# Mutating a minibinder against a Sutterella protein

The target was a Tat pathway signal sequence domain protein from Sutterella, or possibly one domain of it. The site combined a stretch of beta strands, carrying hydrophobic and charged side chains, with neighbouring loops.

Target sequence: MTSASFRGLAALAAALMLTGCATEPESPELFFWVKPGVRAALPDSPCGADMTENAILTAVRDGRTERLLTVRACRGGLMSLDVMTLTGMALMSVTYDGTMLVSTNYVPLPKELRAEQIVADILMGTLPAEAWTTLPSGYHLRIEEKSRTLVDGDGAEIERFTYADGPRGPRLASLRHEAFGYSIAFRYLEDPAVPDSTADKPGPDEEKAQ

Starting minibinder, 69 residues: MTLKEYFKKLRERYGDEAARQQFIKIMEAFRKDDIEEGEKPITDEEFEEIYKKQFPDLKTLEERKKEKQ

Here is the predicted structure of the unmutated complex.
Amino acid sequence: MTSASFRGLAALAAALMLTGCATEPESPELFFWVKPGVRAALPDSPCGADMTENAILTAVRDGRTERLLTVRACRGGLMSLDVMTLTGMALMSVTYDGTMLVSTNYVPLPKELRAEQIVADILMGTLPAEAWTTLPSGYHLRIEEKSRTLVDGDGAEIERFTYADGPRGPRLASLRHEAFGYSIAFRYLEDPAVPDSTADKPGPDEEKAQ
Amino acid sequence: MTLKEYFKKLRERYGDEAARQQFIKIMEAFRKDDIEEGEKPITDEEFEEIYKKQFPDLKTLEERKKEKQ
Repeated sequence: MTSASFRGLAALAAALMLTGCATEPESPELFFWVKPGVRAALPDSPCGADMTENAILTAVRDGRTERLLTVRACRGGLMSLDVMTLTGMALMSVTYDGTMLVSTNYVPLPKELRAEQIVADILMGTLPAEAWTTLPSGYHLRIEEKSRTLVDGDGAEIERFTYADGPRGPRLASLRHEAFGYSIAFRYLEDPAVPDSTADKPGPDEEKAQ
Repeated sequence: MTLKEYFKKLRERYGDEAARQQFIKIMEAFRKDDIEEGEKPITDEEFEEIYKKQFPDLKTLEERKKEKQ
């Protein structure tokens, strides 16, 4: 081995070790599991227009049913999601702006219930299919009038989303994740009506009849 | 956020009565779904207890019920 060859190998090794700064990402590599063993990045634009959306989620896995209140909002490109029980316990809070996802778990949660998975399901069901440029080769969204199906490279269904008519057009009504074996149904809650200018009428029975 | 924080925001934006009615609507929807699925629904005592946690400064549901009799 000549010293020139050894110096060339050392320089290559040093270059590879410098690229090892990318292996320090404890900076989070934002990904979700598409199915067991297959990961993909989240889209970098989680929001369209500003919105707030309240829903009761009914999640079913292994014959067990959980019902949760969720509040999702978009404000200036930042998506926030709050998940809570009806007894008042906060379970999880998440924000995602397209580059940084921050989550707080208020209780220990199963490892399968990662914030990235929840965000991925919501975004898969709500963003335009064109936003999903990050899927693995051969994976794609099949779009139909009232459904959307995530399909793997062999054409197998991974996840199916169904839509129902809403006040502003079709809304995500349910999803079924075949690869992980769970489903979620969404019951949307409308915001309360804004009190009219006579809102002080509900004082002490001015009309004497209720 | 917590359920208490959620209803605090609703009260600030829509007023106390609208927030209270929204609480009732949400709890009734859960109760209905539990009954239809053959699960144990929340009791009236639990309903009132949860309500008091969200609205500790307002009249209880029981107190408002008596006022409307």

Nothing was tested at the bench, so all structures and binding outcomes here are computed predictions.

In the starting model, the binder's first helix lay against target L69, V71 and M84. Its second helix placed F30 among target I56, L68 and L86, and paired D33 and D34 with target R187 and R67, respectively. Each variant was made from, and compared with, the baseline: the best design up to that point. Mutations always refer to the binder.

## 1. Q22->R, M27->A and D33->G

With Q22->R, M27->A and D33->G, the design ranked far worse. Q22 had hydrogen-bonded to the backbone of target E190, M27 had rested against target L86, and D33 had formed a salt bridge with target R187. The variant could not be placed reliably on the target, and this result alone could not separate the three mutations.

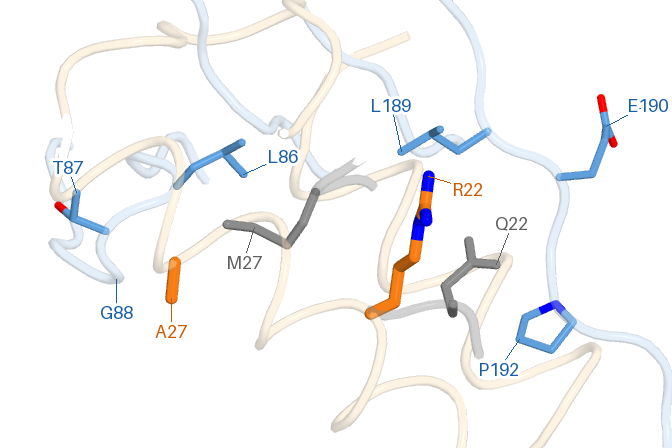
Q22->R and M27->A, laid onto the baseline pose near target L86, E190 and P192, with old side chains in gray, new ones in orange and target residues in blue. Throughout, dashed lines are the polar contacts of just the one model drawn; some don't hold up in repeat predictions, and the text doesn't count them.

## 2. L3->V, R13->K and Y14->W

The combination of L3->V, R13->K and Y14->W underperformed in silico. V3 kept leucine's contacts and added a backbone hydrogen bond to target G88, W14 added target D191, and K13 found no lasting partner. However, the binder shifted and its L10 lost target P192. That movement may have outweighed the local gains.

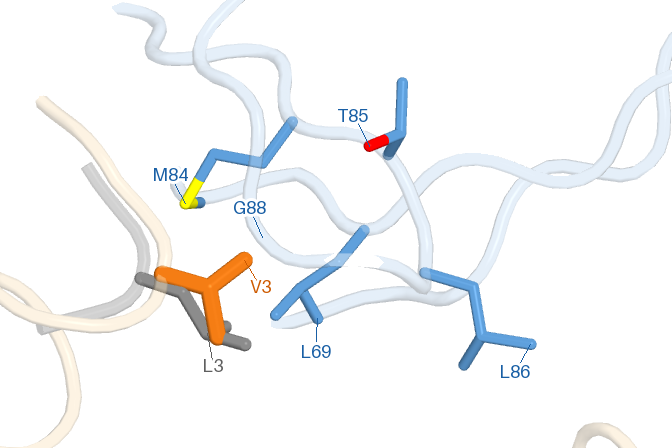
L3->V beside target M84, L86 and G88.

## 3. D33->G

On its own, D33->G greatly reduced predicted binding. Aspartate had lain against target R67 while pairing with target R187, and without it the binder's position became uncertain. Glycine removes the charge and tends to destabilize helices, and either effect could have mattered. This mutation may have been enough to account for variant 1.

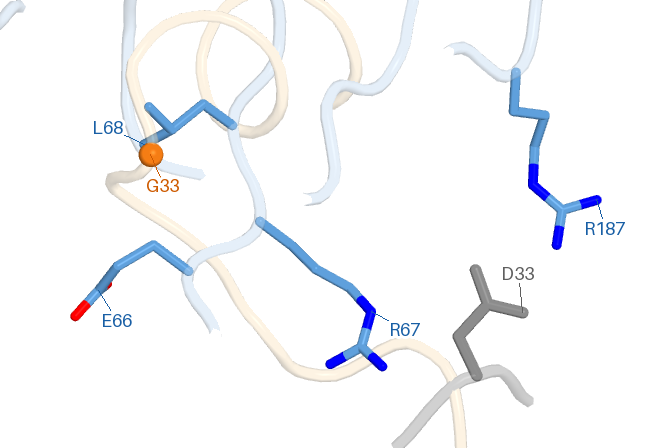
D33->G, laid onto the baseline pose near target R67 and R187.

## 4. I42->Y

The I42->Y variant ranked better and became the baseline. Isoleucine, in a binder loop, had made no consistent target contact, whereas tyrosine reached target L86. The larger ring probably helped cover this hydrophobic loop residue. Binder L3 also gained contact with L86 as binder M27 lost it, while binder A18 and K25 met target P192 and L189, respectively.

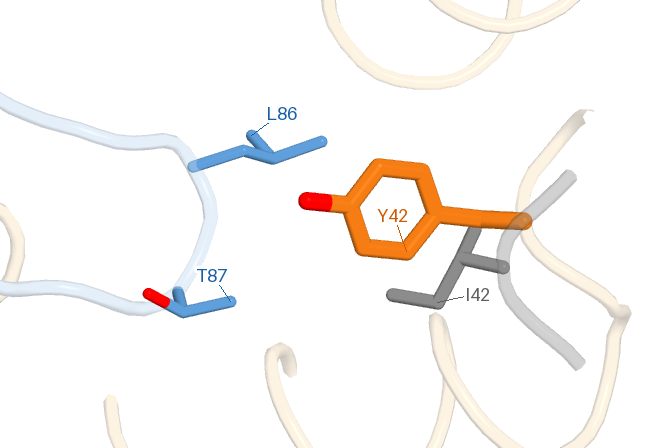
I42->Y beside target L86 and T87.

## 5. Y42->I, F47->M and Q54->N

Together, Y42->I, F47->M and Q54->N reduced predicted binding. Both aromatic rings had leaned on target L86, but I42 only grazed it and M47, in the third helix, lost it. Binder position 54 had no stable contact with either side chain. Thinner coverage of L86 is a plausible cause, in line with variant 4.

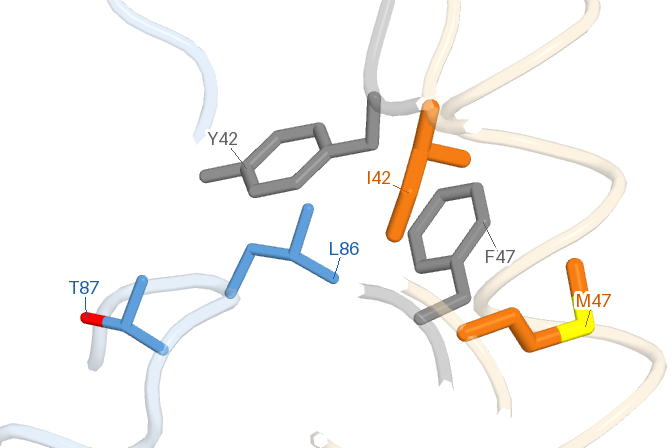
Y42->I and F47->M near target L86 and T87.

## 6. L3->F, R13->V and Q22->I

A variant carrying L3->F, R13->V and Q22->I ranked far worse, with no dependable binding arrangement. L3 had fitted among target M84, L86 and G88, where phenylalanine may be too bulky. Isoleucine cannot supply Q22's side-chain hydrogen bond to target E190, while R13 had only brushed target P195. Which change mattered most was unresolved.

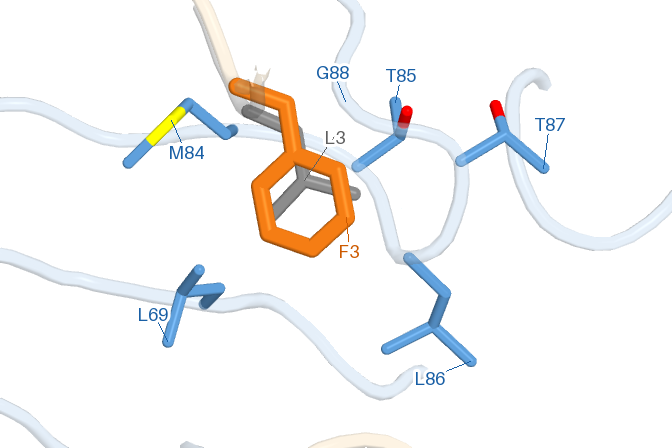
L3->F among target M84, L86 and G88.

## 7. E37->S

E37->S improved predicted binding and was carried forward. Glutamate, late in the second helix, had scarcely reached target R67, but serine hydrogen-bonded to it. A short polar group at a suitable distance apparently served better than a longer one with a complementary charge.

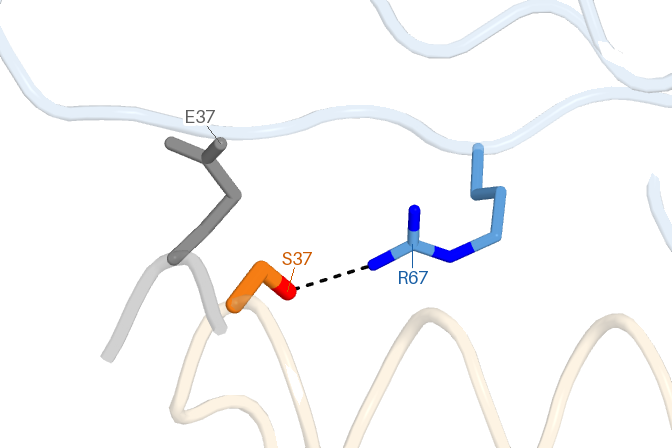
E37->S next to target R67.

## 8. D33->S

The D33->S variant underperformed in silico. Serine replaced the salt bridge to target R187 with a hydrogen bond and gave up the contacts with target R67. Binder E36 picked up a salt bridge to R187, but binder I26 lost target L189 and binder Y42 lost target T87. Alongside the glycine result, this suggests that aspartate's charge and fit both suited this spot.

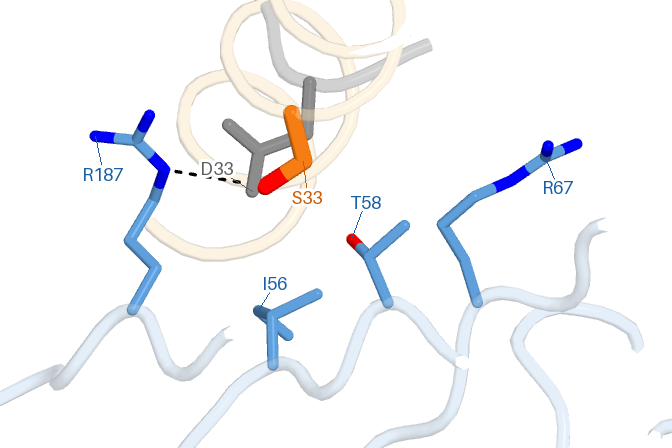
D33->S near target R67 and R187.

## 9. L10->T, Q22->R and F23->L

With L10->T, Q22->R and F23->L, the design outperformed the baseline in silico and replaced it. R22 kept the hydrogen bond to the backbone of target E190 and traded contact with target P192 for a salt bridge to target D191. T10 gave up leucine's contact with P192 and skimmed target P204, L23 lightly met target L86, and binder Y6 gained a hydrogen bond to target N54.

The salt bridge is an appealing explanation, but no variant isolated it. Q22->R had also appeared in variant 1, a reminder that a group's result need not apply to each member.

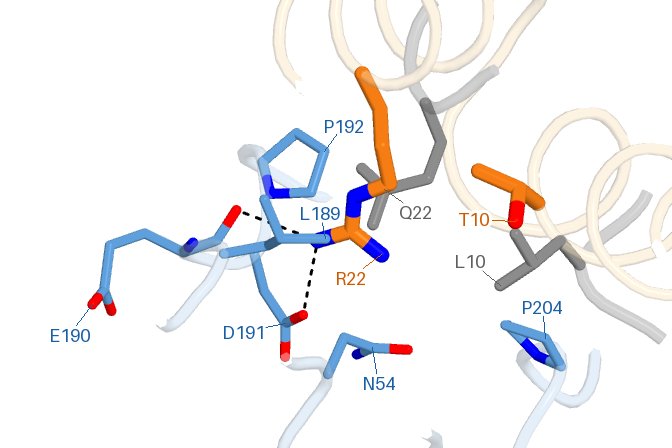
Q22->R and L10->T with target E190, D191, P192 and P204.

## 10. M1->K, R13->Y and S37->Q

M1->K, R13->Y and S37->Q sharply reduced predicted binding. K1 added a salt bridge to target D205. Y13 lay along the target's proline-rich C-terminal loop but lacked the hydrogen bonds that R13 had by now formed with the backbone of target A199 and K201. Q37 lost serine's bond to target R67. These polar losses may have cost more than the new contacts returned.

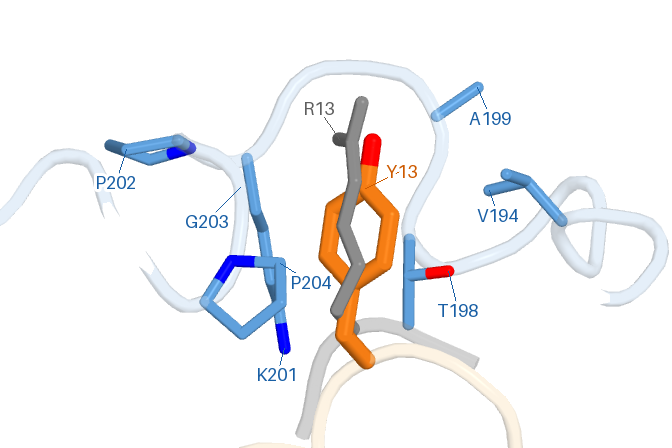
R13->Y along target V194, A199, K201 and P202.

## 11. Y14->H, R22->S and I26->K

Combining Y14->H, R22->S and I26->K gave a design that ranked far worse and could not be positioned with confidence. Y14 had covered target D191, P192 and V194, and R22 had bonded to target E190 and D191. I26 had sat among target I56, L69 and L189, a hydrophobic patch where lysine's charge would probably be costly. Any of the three could have contributed.

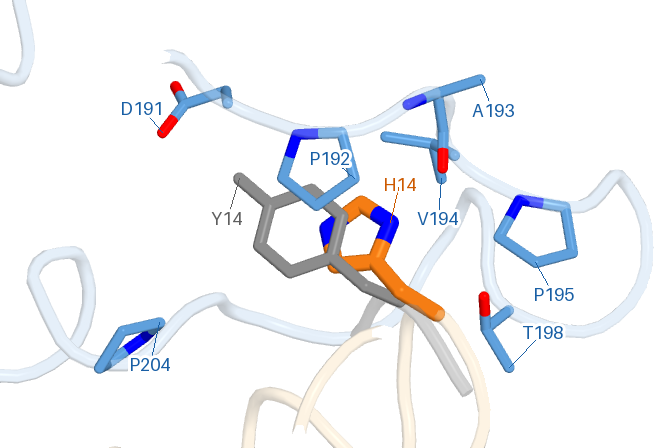
Y14->H, laid onto the baseline pose near target D191, P192 and V194.

## 12. R64->Y

R64->Y left predicted binding essentially unchanged and was not kept. Neither side chain made a persistent target contact from this position in the fourth helix, which likely explains the indifference.

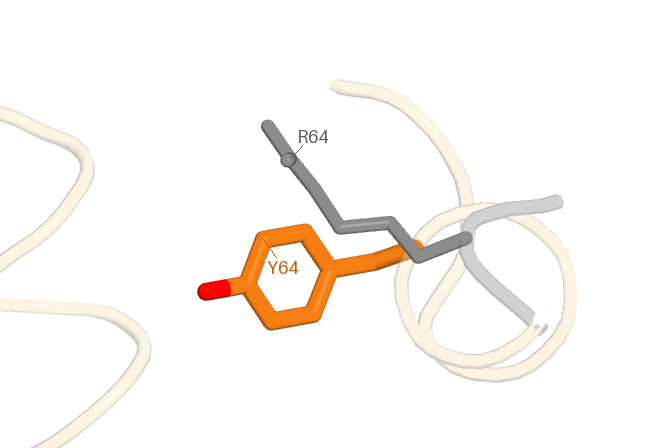
R64->Y, with no target residue close enough to draw.

## 13. Y14->F, R22->N and D34->F

The variant with Y14->F, R22->N and D34->F underperformed by a wide margin in silico. F14 and N22 each touched only P192 on the target, and F34 lay against target R67 without aspartate's charge. The salt bridges from positions 22 and 34 were gone, the binder shifted, and its M1, L3 and Y6 lost contacts. Removing charge pairs at separate parts of the site may have let it slide.

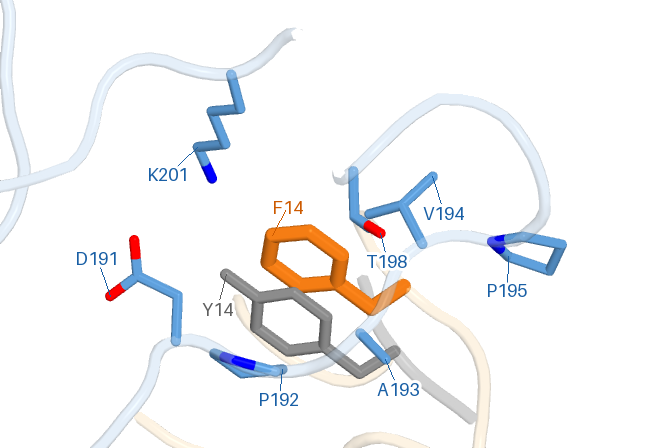
Y14->F beside target D191, P192 and V194.

## 14. E12->W

After E12->W, predicted binding was greatly reduced. Glutamate, in the first helix, had only grazed target T198 and K201. Tryptophan spread across target K201 through P204 and E207, and binder Y14 gained a hydrogen bond to target D191. These added contacts do not explain the drop.

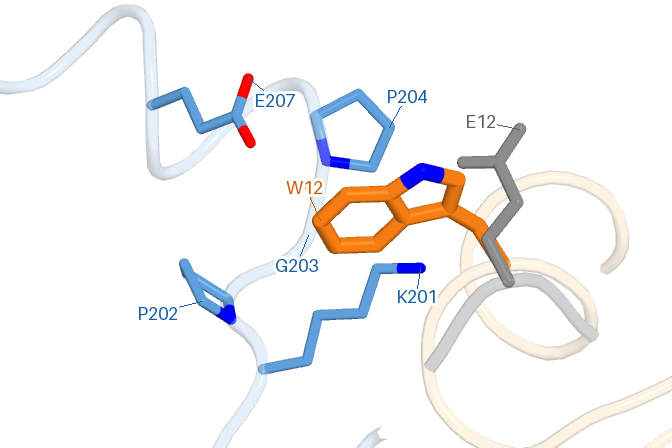
E12->W near target K201, P202, P204 and E207.

## 15. D34->E

The D34->E variant ranked worse. The charge was the same, but the salt bridge to target R67 dwindled to a glancing contact. Binder E39 paired with R67 instead, and binder F30 lost target L68. Glutamate's extra methylene probably put the carboxylate out of position.

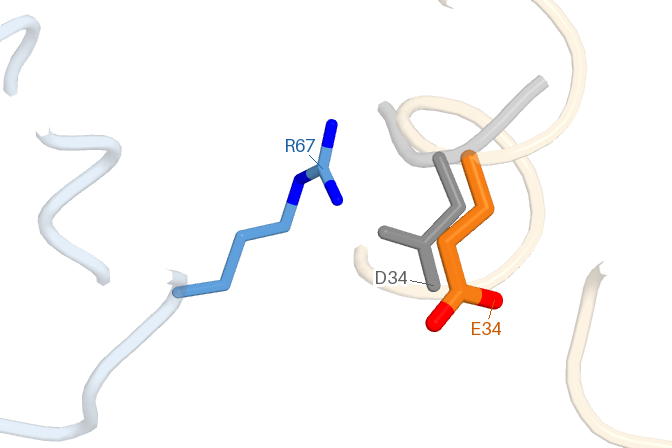
D34->E next to target R67.

## The final design

Variant 9 was the best overall and ranked far better than the start. It carried L10->T, Q22->R, F23->L, E37->S and I42->Y, and its interface was predicted with confidence.

Final sequence: MTLKEYFKKTRERYGDEAARQRLIKIMEAFRKDDIESGEKPYTDEEFEEIYKKQFPDLKTLEERKKEKQ

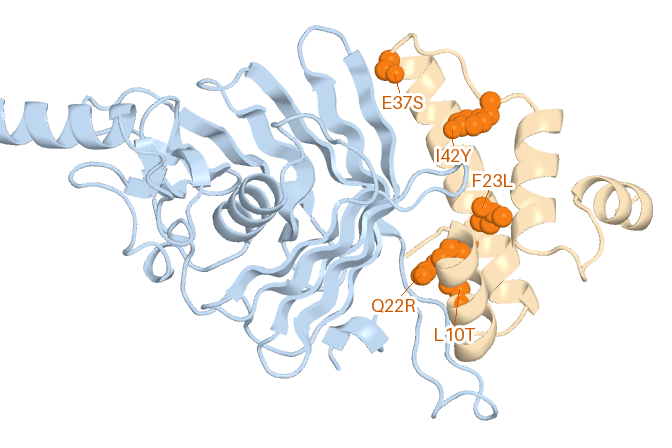
The final complex, with the target in pale blue, the binder in pale orange and side chains that differ from the start as orange spheres.

## What this target wants from a binder

The predictions favored short acidic and polar side chains facing target R67 and R187: aspartate at binder positions 33 and 34, and serine at 37. They also favored tyrosine at 42, against target L86. These preferences had the firmest support, each coming from single mutations.

The rest of the modelled interface used binder L3, Y6, I26 and F30 to cover the hydrophobic surface around target I56, L69, M84 and L86. Binder R13 and R22 hydrogen-bonded to the backbone of the target's C-terminal loop, with R22 also pairing with target D191 and binder Y14 lying over target P192. Support here came only from contacts and grouped mutations.

The predictions argued against glycine or serine at binder position 33, glutamate at 34 and tryptophan at 12, and more tentatively against extra bulk at 3 or a charge at 26. They favored side chains whose length and chemistry matched a particular partner, and extra contact alone was no guarantee of a better rank.